Side-chain replacements in a minibinder against a DUF4326 domain

The binder covered a surface made largely of loops, rich in arginine and lysine and interspersed with aromatic and aliphatic side chains, on the DUF4326 domain-containing protein of Streptomyces europaeiscabiei. Every structure and outcome here was computed, so each verdict reflects a model rather than an experiment.

Target sequence: MTDTATDPAVTRPARIQRRRIKGWRKPEGAVIVDRTSQWGNPFTVGTDADDRAHAAALYREWLENNSYEVHPPNSTPEHRQAMDRLRDWIITHAVALRGRDLVCWCPLPEPGQPDHCHAAVLLELANAPSTAA

Starting binder, a 94-residue minibinder: NHDQEVTEEDEKEHEKNIEEIVKIVEIVVEMGEEAFIKNEQNILDLIDEIMYSDKALRKLYKRIKKVKGKSPAVKAKLLKIVKFYLDNAEKYAY

Structure prediction before any mutation:
């Protein structure tokens, strides 16, 4: 018996839209990554970003390059320290997301269009090929 | 929007779900941040079953406010999560 459907790396994990409707359930094995969890995007539309695409780009820049813009009142050393700790936590624990679907509130993109959700950044981070050589 | 029809049977199920959530909340508020992080996804999964109902979320909020334990910071985080659902979840989409 061969069962290739159980290999998370082969099955391409997906981004799932969380719904606030009666009867909706998160798929088994999926991880909630919206703002209610440690995986949430700390960059807020309105305060830090113009729209969801911008917020996702800030999240990517932050995780990839440890670079981000903040505005008062978030331009304090205390805020920077909290951001550094959160970034470290995300990078350290990203392996736990490998092969798992990620759940956020963002609308799903049209086919062929970019996903304007920070969960897309997490999917890339968690499922990147190993380069530890 | 999020005030979908709620039957008497639904309200009984919400009370059961709220009790399950409160049991876990009591544990993590007593044990602290590490326990909270370990249980975060479980708590969110349970909230998913009632989050369509503002009435159920308000009941949950009131129940969590009454929880006592050694970690008021964990309790504050849990209250903030429920308030996020009540205020913003559908509007912010992330």
């Amino acid at each position: 018996m061969t069962d290739t459907a159980t290999d998370p790396a082969v099955t391409r994990p997906a981004r799932i839209q969380r719904r606030r409707i009666k009867g909706w359930r998160k798929p088994e094995g999926a991880v909630i990554v919206d703002r209610t969890s440690q995986w949430g995007n700390p960059f807020t539309v309105g305060t830090d970003a113009d729209d969801r695409a911008h917020a996702a780009a800030l999240y990517r820049e932050w995780l990839e390059n440890n670079s981000y813009e903040v505005h008062p009142p978030n331009s304090t050393p205390e805020h920077r320290q909290a951001m550094d700790r959160l970034r470290d936590w995300i990078i350290t624990h990203a392996v736990a997301l490998r092969g798992r679907d990620l759940v956020c509130w963002c609308p799903l993109p049209e086919p062929g269009q970019p996903d304007h959700c920070h969960a897309a950044v997490l999917l890339e981070l968690a499922n990147a090929p190993s380069t530890a050589a | 929007n999020h005030d979908q029809e709620v039957t008497e049977e639904d309200e009984k199920e919400h009370e059961k779900n709220i009790e399950e959530i409160v049991k876990i909340v009591e544990i993590v508020v007593e044990m602290g941040e590490e326990a909270f992080i370990k249980n975060e996804q479980n708590i969110l999964d349970l909230i998913d079953e009632i989050m369509y109902s503002d009435k159920a979320l308000r009941k949950l909020y009131k129940r969590i406010k009454k929880v006592k334990g050694k970690s008021p910071a964990v309790k504050a985080k849990l209250l903030k999560i429920v308030k996020f659902y009540l205020d913003n979840a559908e509007k912010y989409a992330y």

The binder's second helix carried Q41 and L44 against target I32, and D45 and D48 toward target K26 and R18. In the following loop, binder M51 lay among target R18, R20, W24 and W105. The fourth helix and tail covered target R35, T36 and W105. Each variant was made from, and compared with, the best design so far, called the reference.

1. With Q4E and K91E together, the binder was predicted to bind better and became the reference. Binder Q4 gave up a hydrogen bond to the backbone of target K22, neither glutamate found a lasting partner, and binder I37 gained contact with target W89. Added negative charge may have suited this basic surface, though the replacements were not separated.

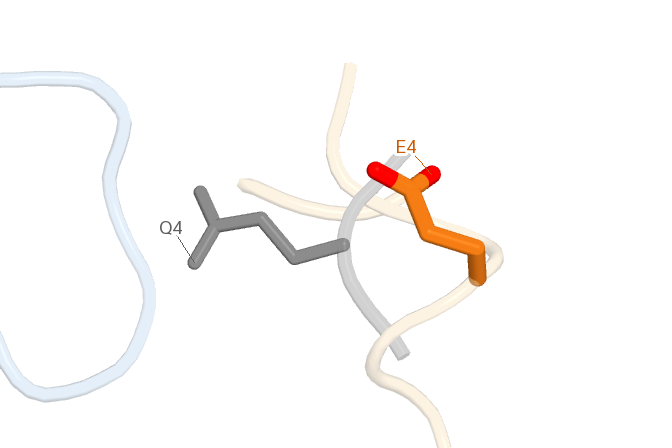
Q4E, with the old binder laid onto the new pose and no target residue near enough to draw; close-ups show old side chains in gray, new ones in orange and target residues in blue. Dashes in these pictures mark polar contacts in a single prediction; only those that persist from model to model count as bonds in the text.

2. E5D and I37N made predicted binding far worse and were discarded. Binder position 5 kept its backbone hydrogen bond to target K22, whereas N37 only grazed target Q38 where isoleucine had rested against W89. Losing that nonpolar contact was a plausible cause, but E5D may have contributed.

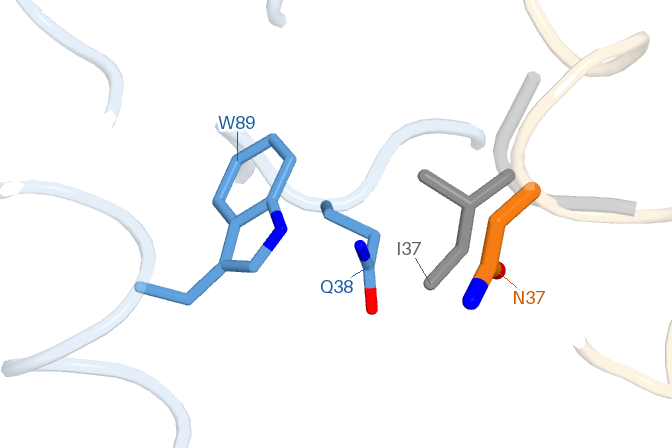
I37N beside target Q38 and W89.

3. The Y92D variant was predicted to bind far worse and was dropped. The tyrosine had only brushed target R35, and the aspartate only brushed R52. The binder's tail gained backbone hydrogen bonds to target R52, but binder E5 and D10 lost target K22, and binder I37 lost target W89. Such distant changes suggested that the tyrosine helped maintain the binder's shape or placement.

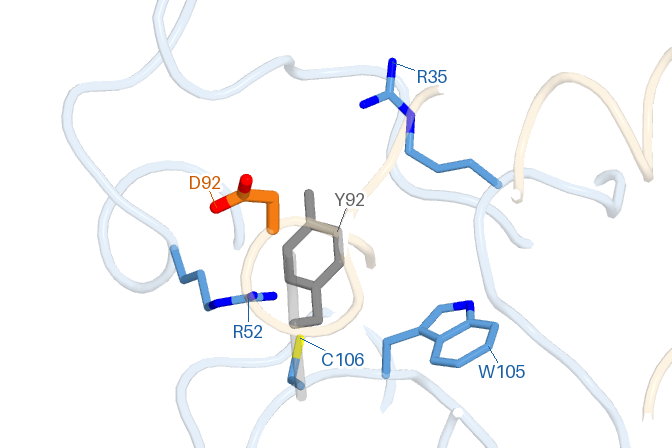
Y92D with target R35, R52, W105 and C106.

4. Combining Q41F with D48Y gave far worse predicted binding, and neither was kept. Binder Q41 had lain against target V31 and I32, hydrogen bonding to the I32 backbone, while binder D48 had formed a salt bridge with target R18. The aromatic replacements could not reproduce that polar chemistry, but the variant could not be placed reliably, so its contacts remained unknown.

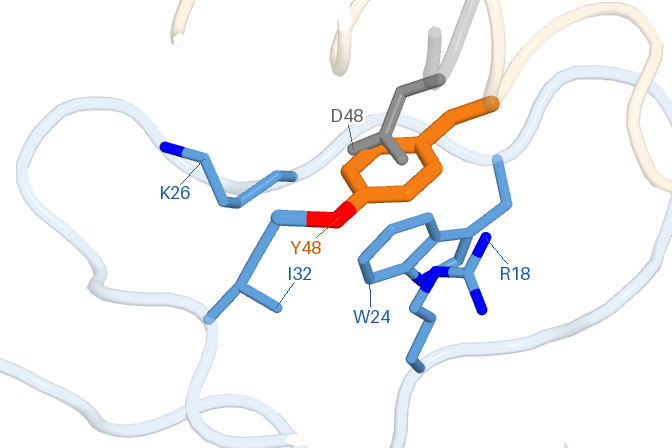
D48Y with target R18, W24, K26 and I32.

5. N1L alone was predicted to bind far worse, leaving the reference unchanged. The binder's terminal asparagine had made only glancing contact with target R20, and the leucine variant had no dependable modelled position. The contacts did not explain so large an effect.

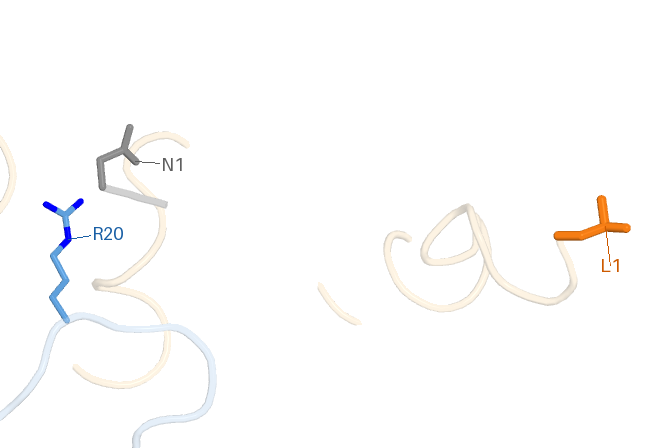
N1L near target R20, with the variant laid onto the earlier design's pose.

6. Y85T was predicted to bind better and was carried forward. The tyrosine had hydrogen bonded to target R18 and lain against R18, T36 and W105; threonine retained only W105. However, the backbone of binder L86 now bonded to target R20, and that of binder Y94 to the target's R35 backbone. The smaller side chain may have let this end of the binder settle more favorably.

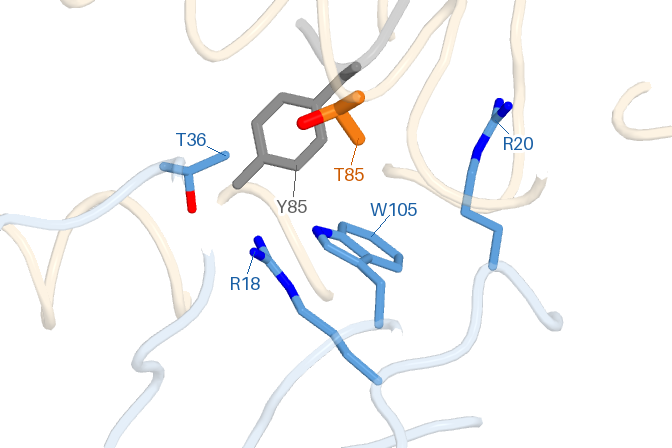
Y85T among target R18, R20, T36 and W105.

7. Predicted binding was far worse with Y52N and L57F, which were set aside. Binder Y52 had covered target I21 and K22, while binder L57 had scarcely reached target R20. No reliable complex emerged. The loss of a broad aromatic face, or crowding by phenylalanine in the third helix, could have been responsible.

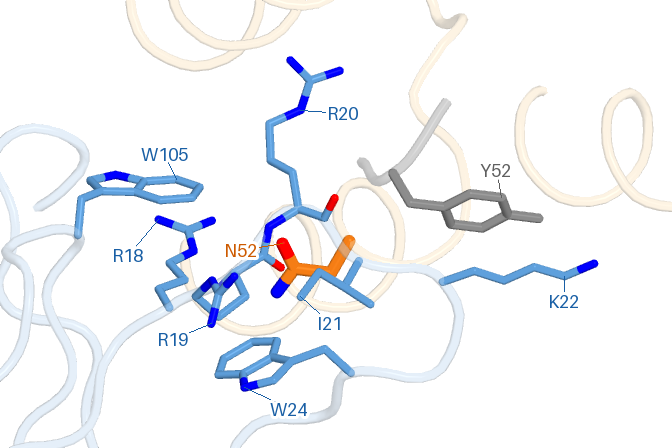
Y52N with target R18 to K22, W24 and W105, the variant laid onto the earlier design's pose.

8. The variant carrying T85D and A89P was predicted to bind worse and was not retained. Binder D85 formed a salt bridge with target R18 and a backbone hydrogen bond to R20. Yet binder positions 51, 85 and 89 all left target W105, which binder F84 now touched, and binder L44 lost target T36. The new charge pair apparently did not offset the disturbed packing, which either replacement might have caused.

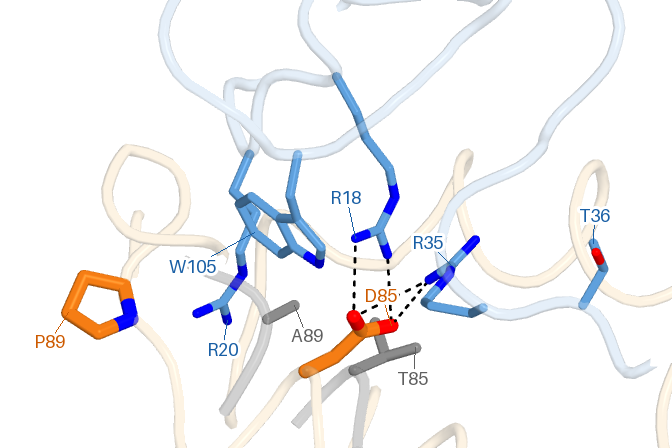
T85D and A89P with target R18, R20, R35, T36 and W105.

9. D10S together with D48Y was predicted to bind far worse, and the reference stood. Binder S10 lost the salt bridge to target K22. Binder Y48 hydrogen bonded to target R18 and D34 and spread across R18, W24, K26 and I32, but lacked the aspartate's charge. Binder T85 also left target W105. Broader contact seemingly could not replace the salt bridges, although their separate worth was unresolved.

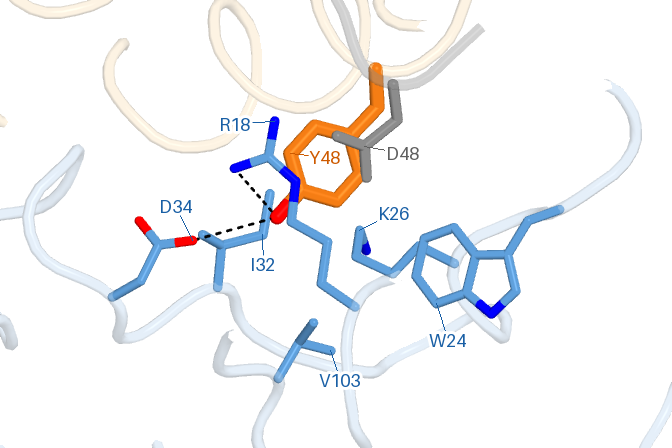
D48Y with target R18, W24, K26, I32, D34 and V103.

10. The conservative replacement M51L led to worse predicted binding and was rejected. Leucine kept methionine's contacts with target R18, R20, W24 and W105, including the backbone hydrogen bond to R20. Nearby, however, binder L86 lost its bond to target R20 and binder A89 left target W105. Flexible, unbranched methionine probably fitted this site with less disturbance to its neighbors.

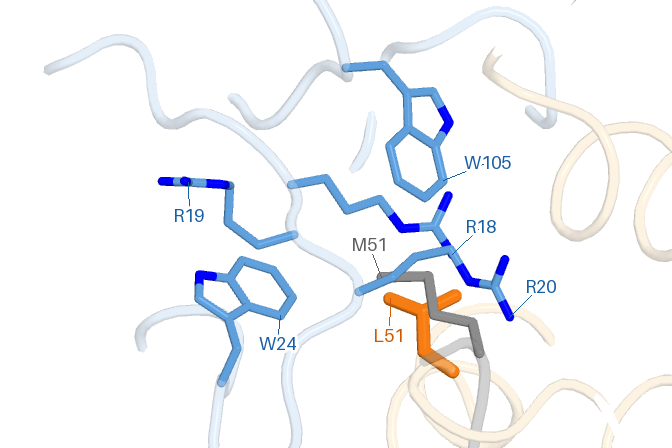
M51L among target R18, R19, R20, W24 and W105.

11. With D48H and D54Q, the binder was predicted to bind worse, so both were abandoned. Binder H48 hydrogen bonded to target R18 and touched I32, while binder Q54 had no persistent partner; the salt bridges to target R18 and R20 were gone. Binder M51 also lost target W24, and binder T85 lost target W105. The result was consistent with these arginines preferring acidic partners.

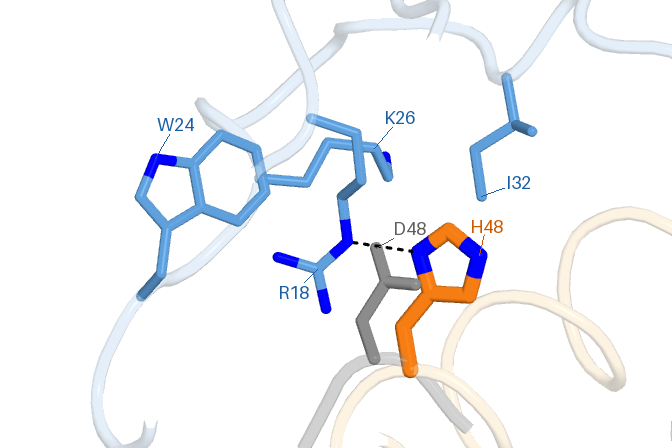
D48H with target R18, W24, K26 and I32.

12. N88A was predicted to bind better and entered the reference. The asparagine had no stable target contact, whereas alanine lay against target W105, which binder A89 relinquished. Binder E90 and Y94 lost contact with target R20 and T44, respectively. A small nonpolar group at position 88 probably suited the tryptophan ring better than an amide.

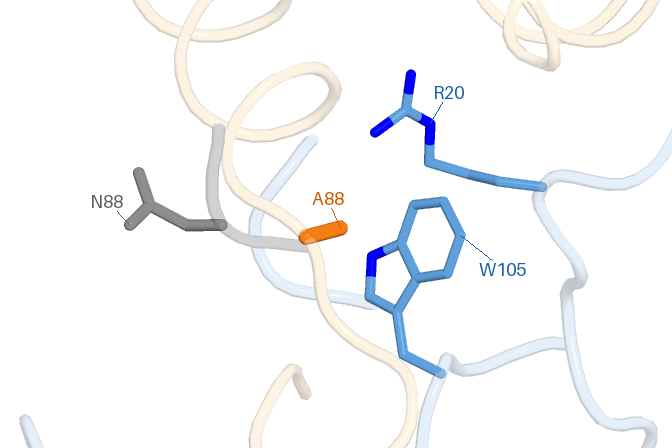
N88A beside target R20 and W105.

13. The reversion E4Q left predicted binding about the same and was not adopted. Neither side chain engaged the target steadily, and binder H2 lost its hydrogen bond to the backbone of target R20. This hinted that K91E had mattered more in variant 1, although the background had since changed.

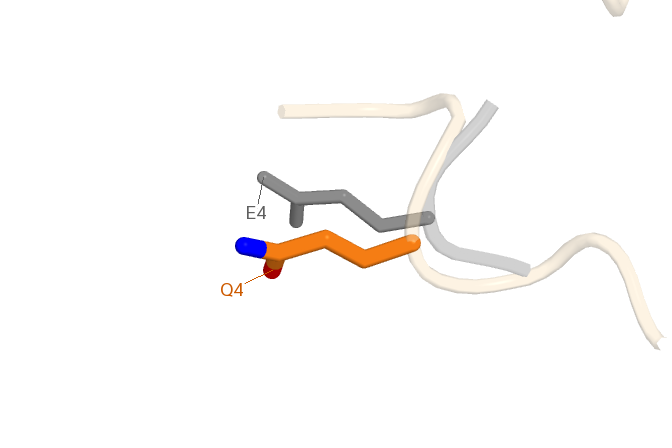
E4Q, with no target residue near enough to draw.

14. H2N made little difference to predicted binding, and histidine stayed. Binder H2 had rested against target R20 and hydrogen bonded to its backbone, while asparagine made no lasting contact. That interaction therefore appeared dispensable.

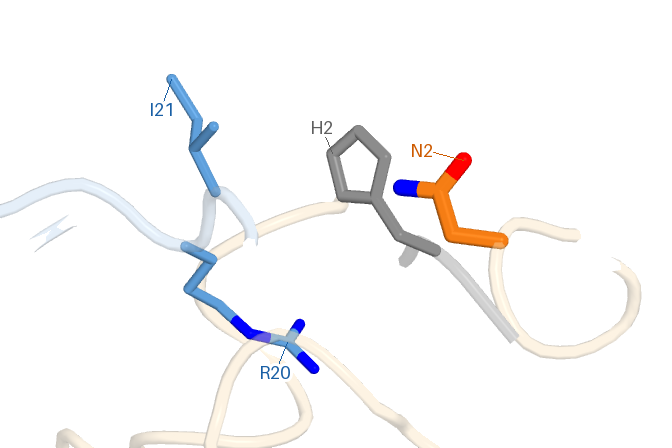
H2N near target R20 and I21.

15. I81V and F84L jointly yielded a variant predicted to bind better, which became the reference. Binder position 81 still touched target T36, and position 84 still touched R35 and T36. Smaller hydrophobic side chains may have fitted this loop more comfortably, but the unchanged partners revealed neither the cause nor which replacement mattered.

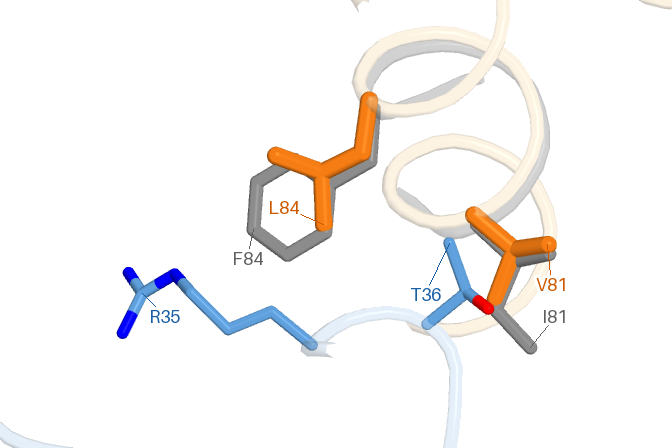
F84L and I81V against target R35 and T36.

16. L86D paired with Y94W was predicted to bind far worse and was discarded. Binder D86 added a salt bridge to target R20. Binder Y94 had lain among target R35, N41, V45 and R52, hydrogen bonding to the backbones of R35, F43 and V45, whereas W94 held no steady contact. Binder E90 and A93 also lost their backbone bonds to target R52, while binder Y92 met target W105 and P107. Tryptophan, larger and lacking the hydroxyl, may have dislodged the tail, though L86D could share responsibility.

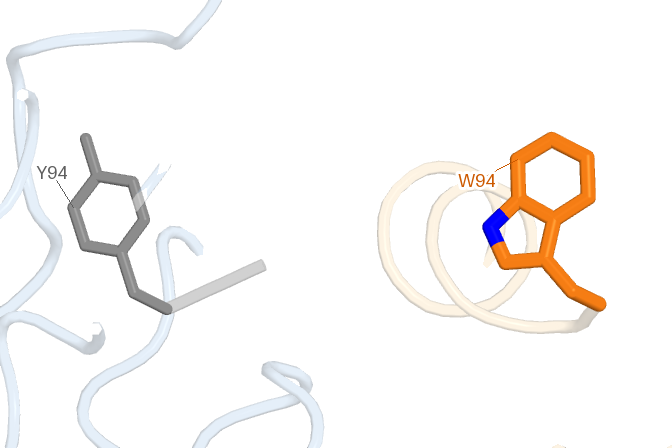
Y94W, with the old binder laid onto the new pose and no target residue near enough to draw.

17. For E40R, predicted binding was essentially unchanged, and glutamate was retained. Binder E40 had touched target S37 and hydrogen bonded to the Q38 backbone; arginine touched both and bonded to Q38 and the T36 backbone. Binder E90 gained a salt bridge with target R19. This uncharged polar patch seemed to accept a long side chain of either charge.

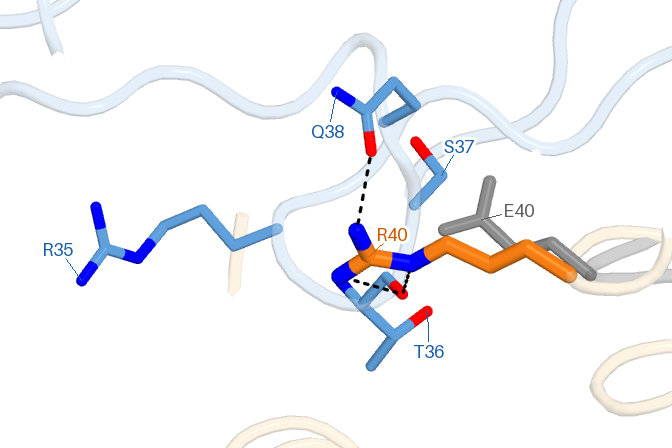
E40R with target R35, T36, S37 and Q38.

The best design was variant 15, carrying Q4E, I81V, F84L, Y85T, N88A and K91E. It was predicted to bind far better than the starting binder, with a confidently modelled interface.

Final sequence: NHDEEVTEEDEKEHEKNIEEIVKIVEIVVEMGEEAFIKNEQNILDLIDEIMYSDKALRKLYKRIKKVKGKSPAVKAKLLKVVKLTLDAAEEYAY

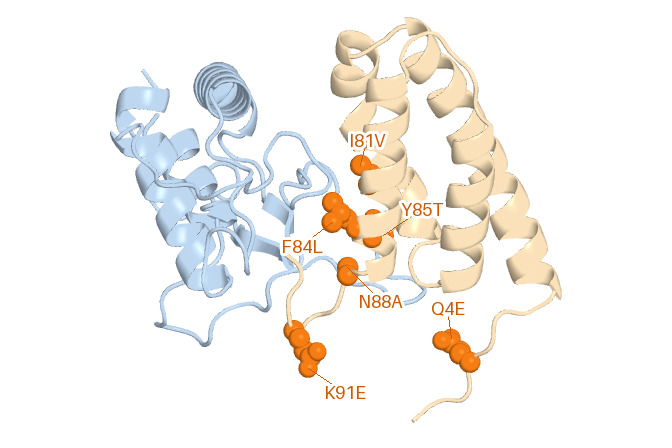
The final complex, with the target pale blue, the binder pale orange and side chains that differ from the start as orange spheres.

The predictions favored acidic binder residues opposite the target's basic loop: D10 for K22, D48 for R18 and D54 for R20, although each was replaced only alongside another residue. Binder D45, paired with target K26, went untested. Around target W105, they favored methionine at binder position 51, threonine at 85 and alanine at 88, and against target T36, the smaller hydrophobic pair V81 and L84. Binder Y92 was worth keeping despite little direct contact, as was N1, for unexplained reasons. Paired replacements also supported retaining binder I37 against target W89, Q41 against I32, Y52 against I21 and K22, and Y94 in its site near R35 and V45. Binder positions 2, 4 and 40 tolerated the changes tried. The predictions argued against trading established salt bridges for bulk, and against gaining new ones at the expense of packing around target W105 or the anchoring of the binder's tail.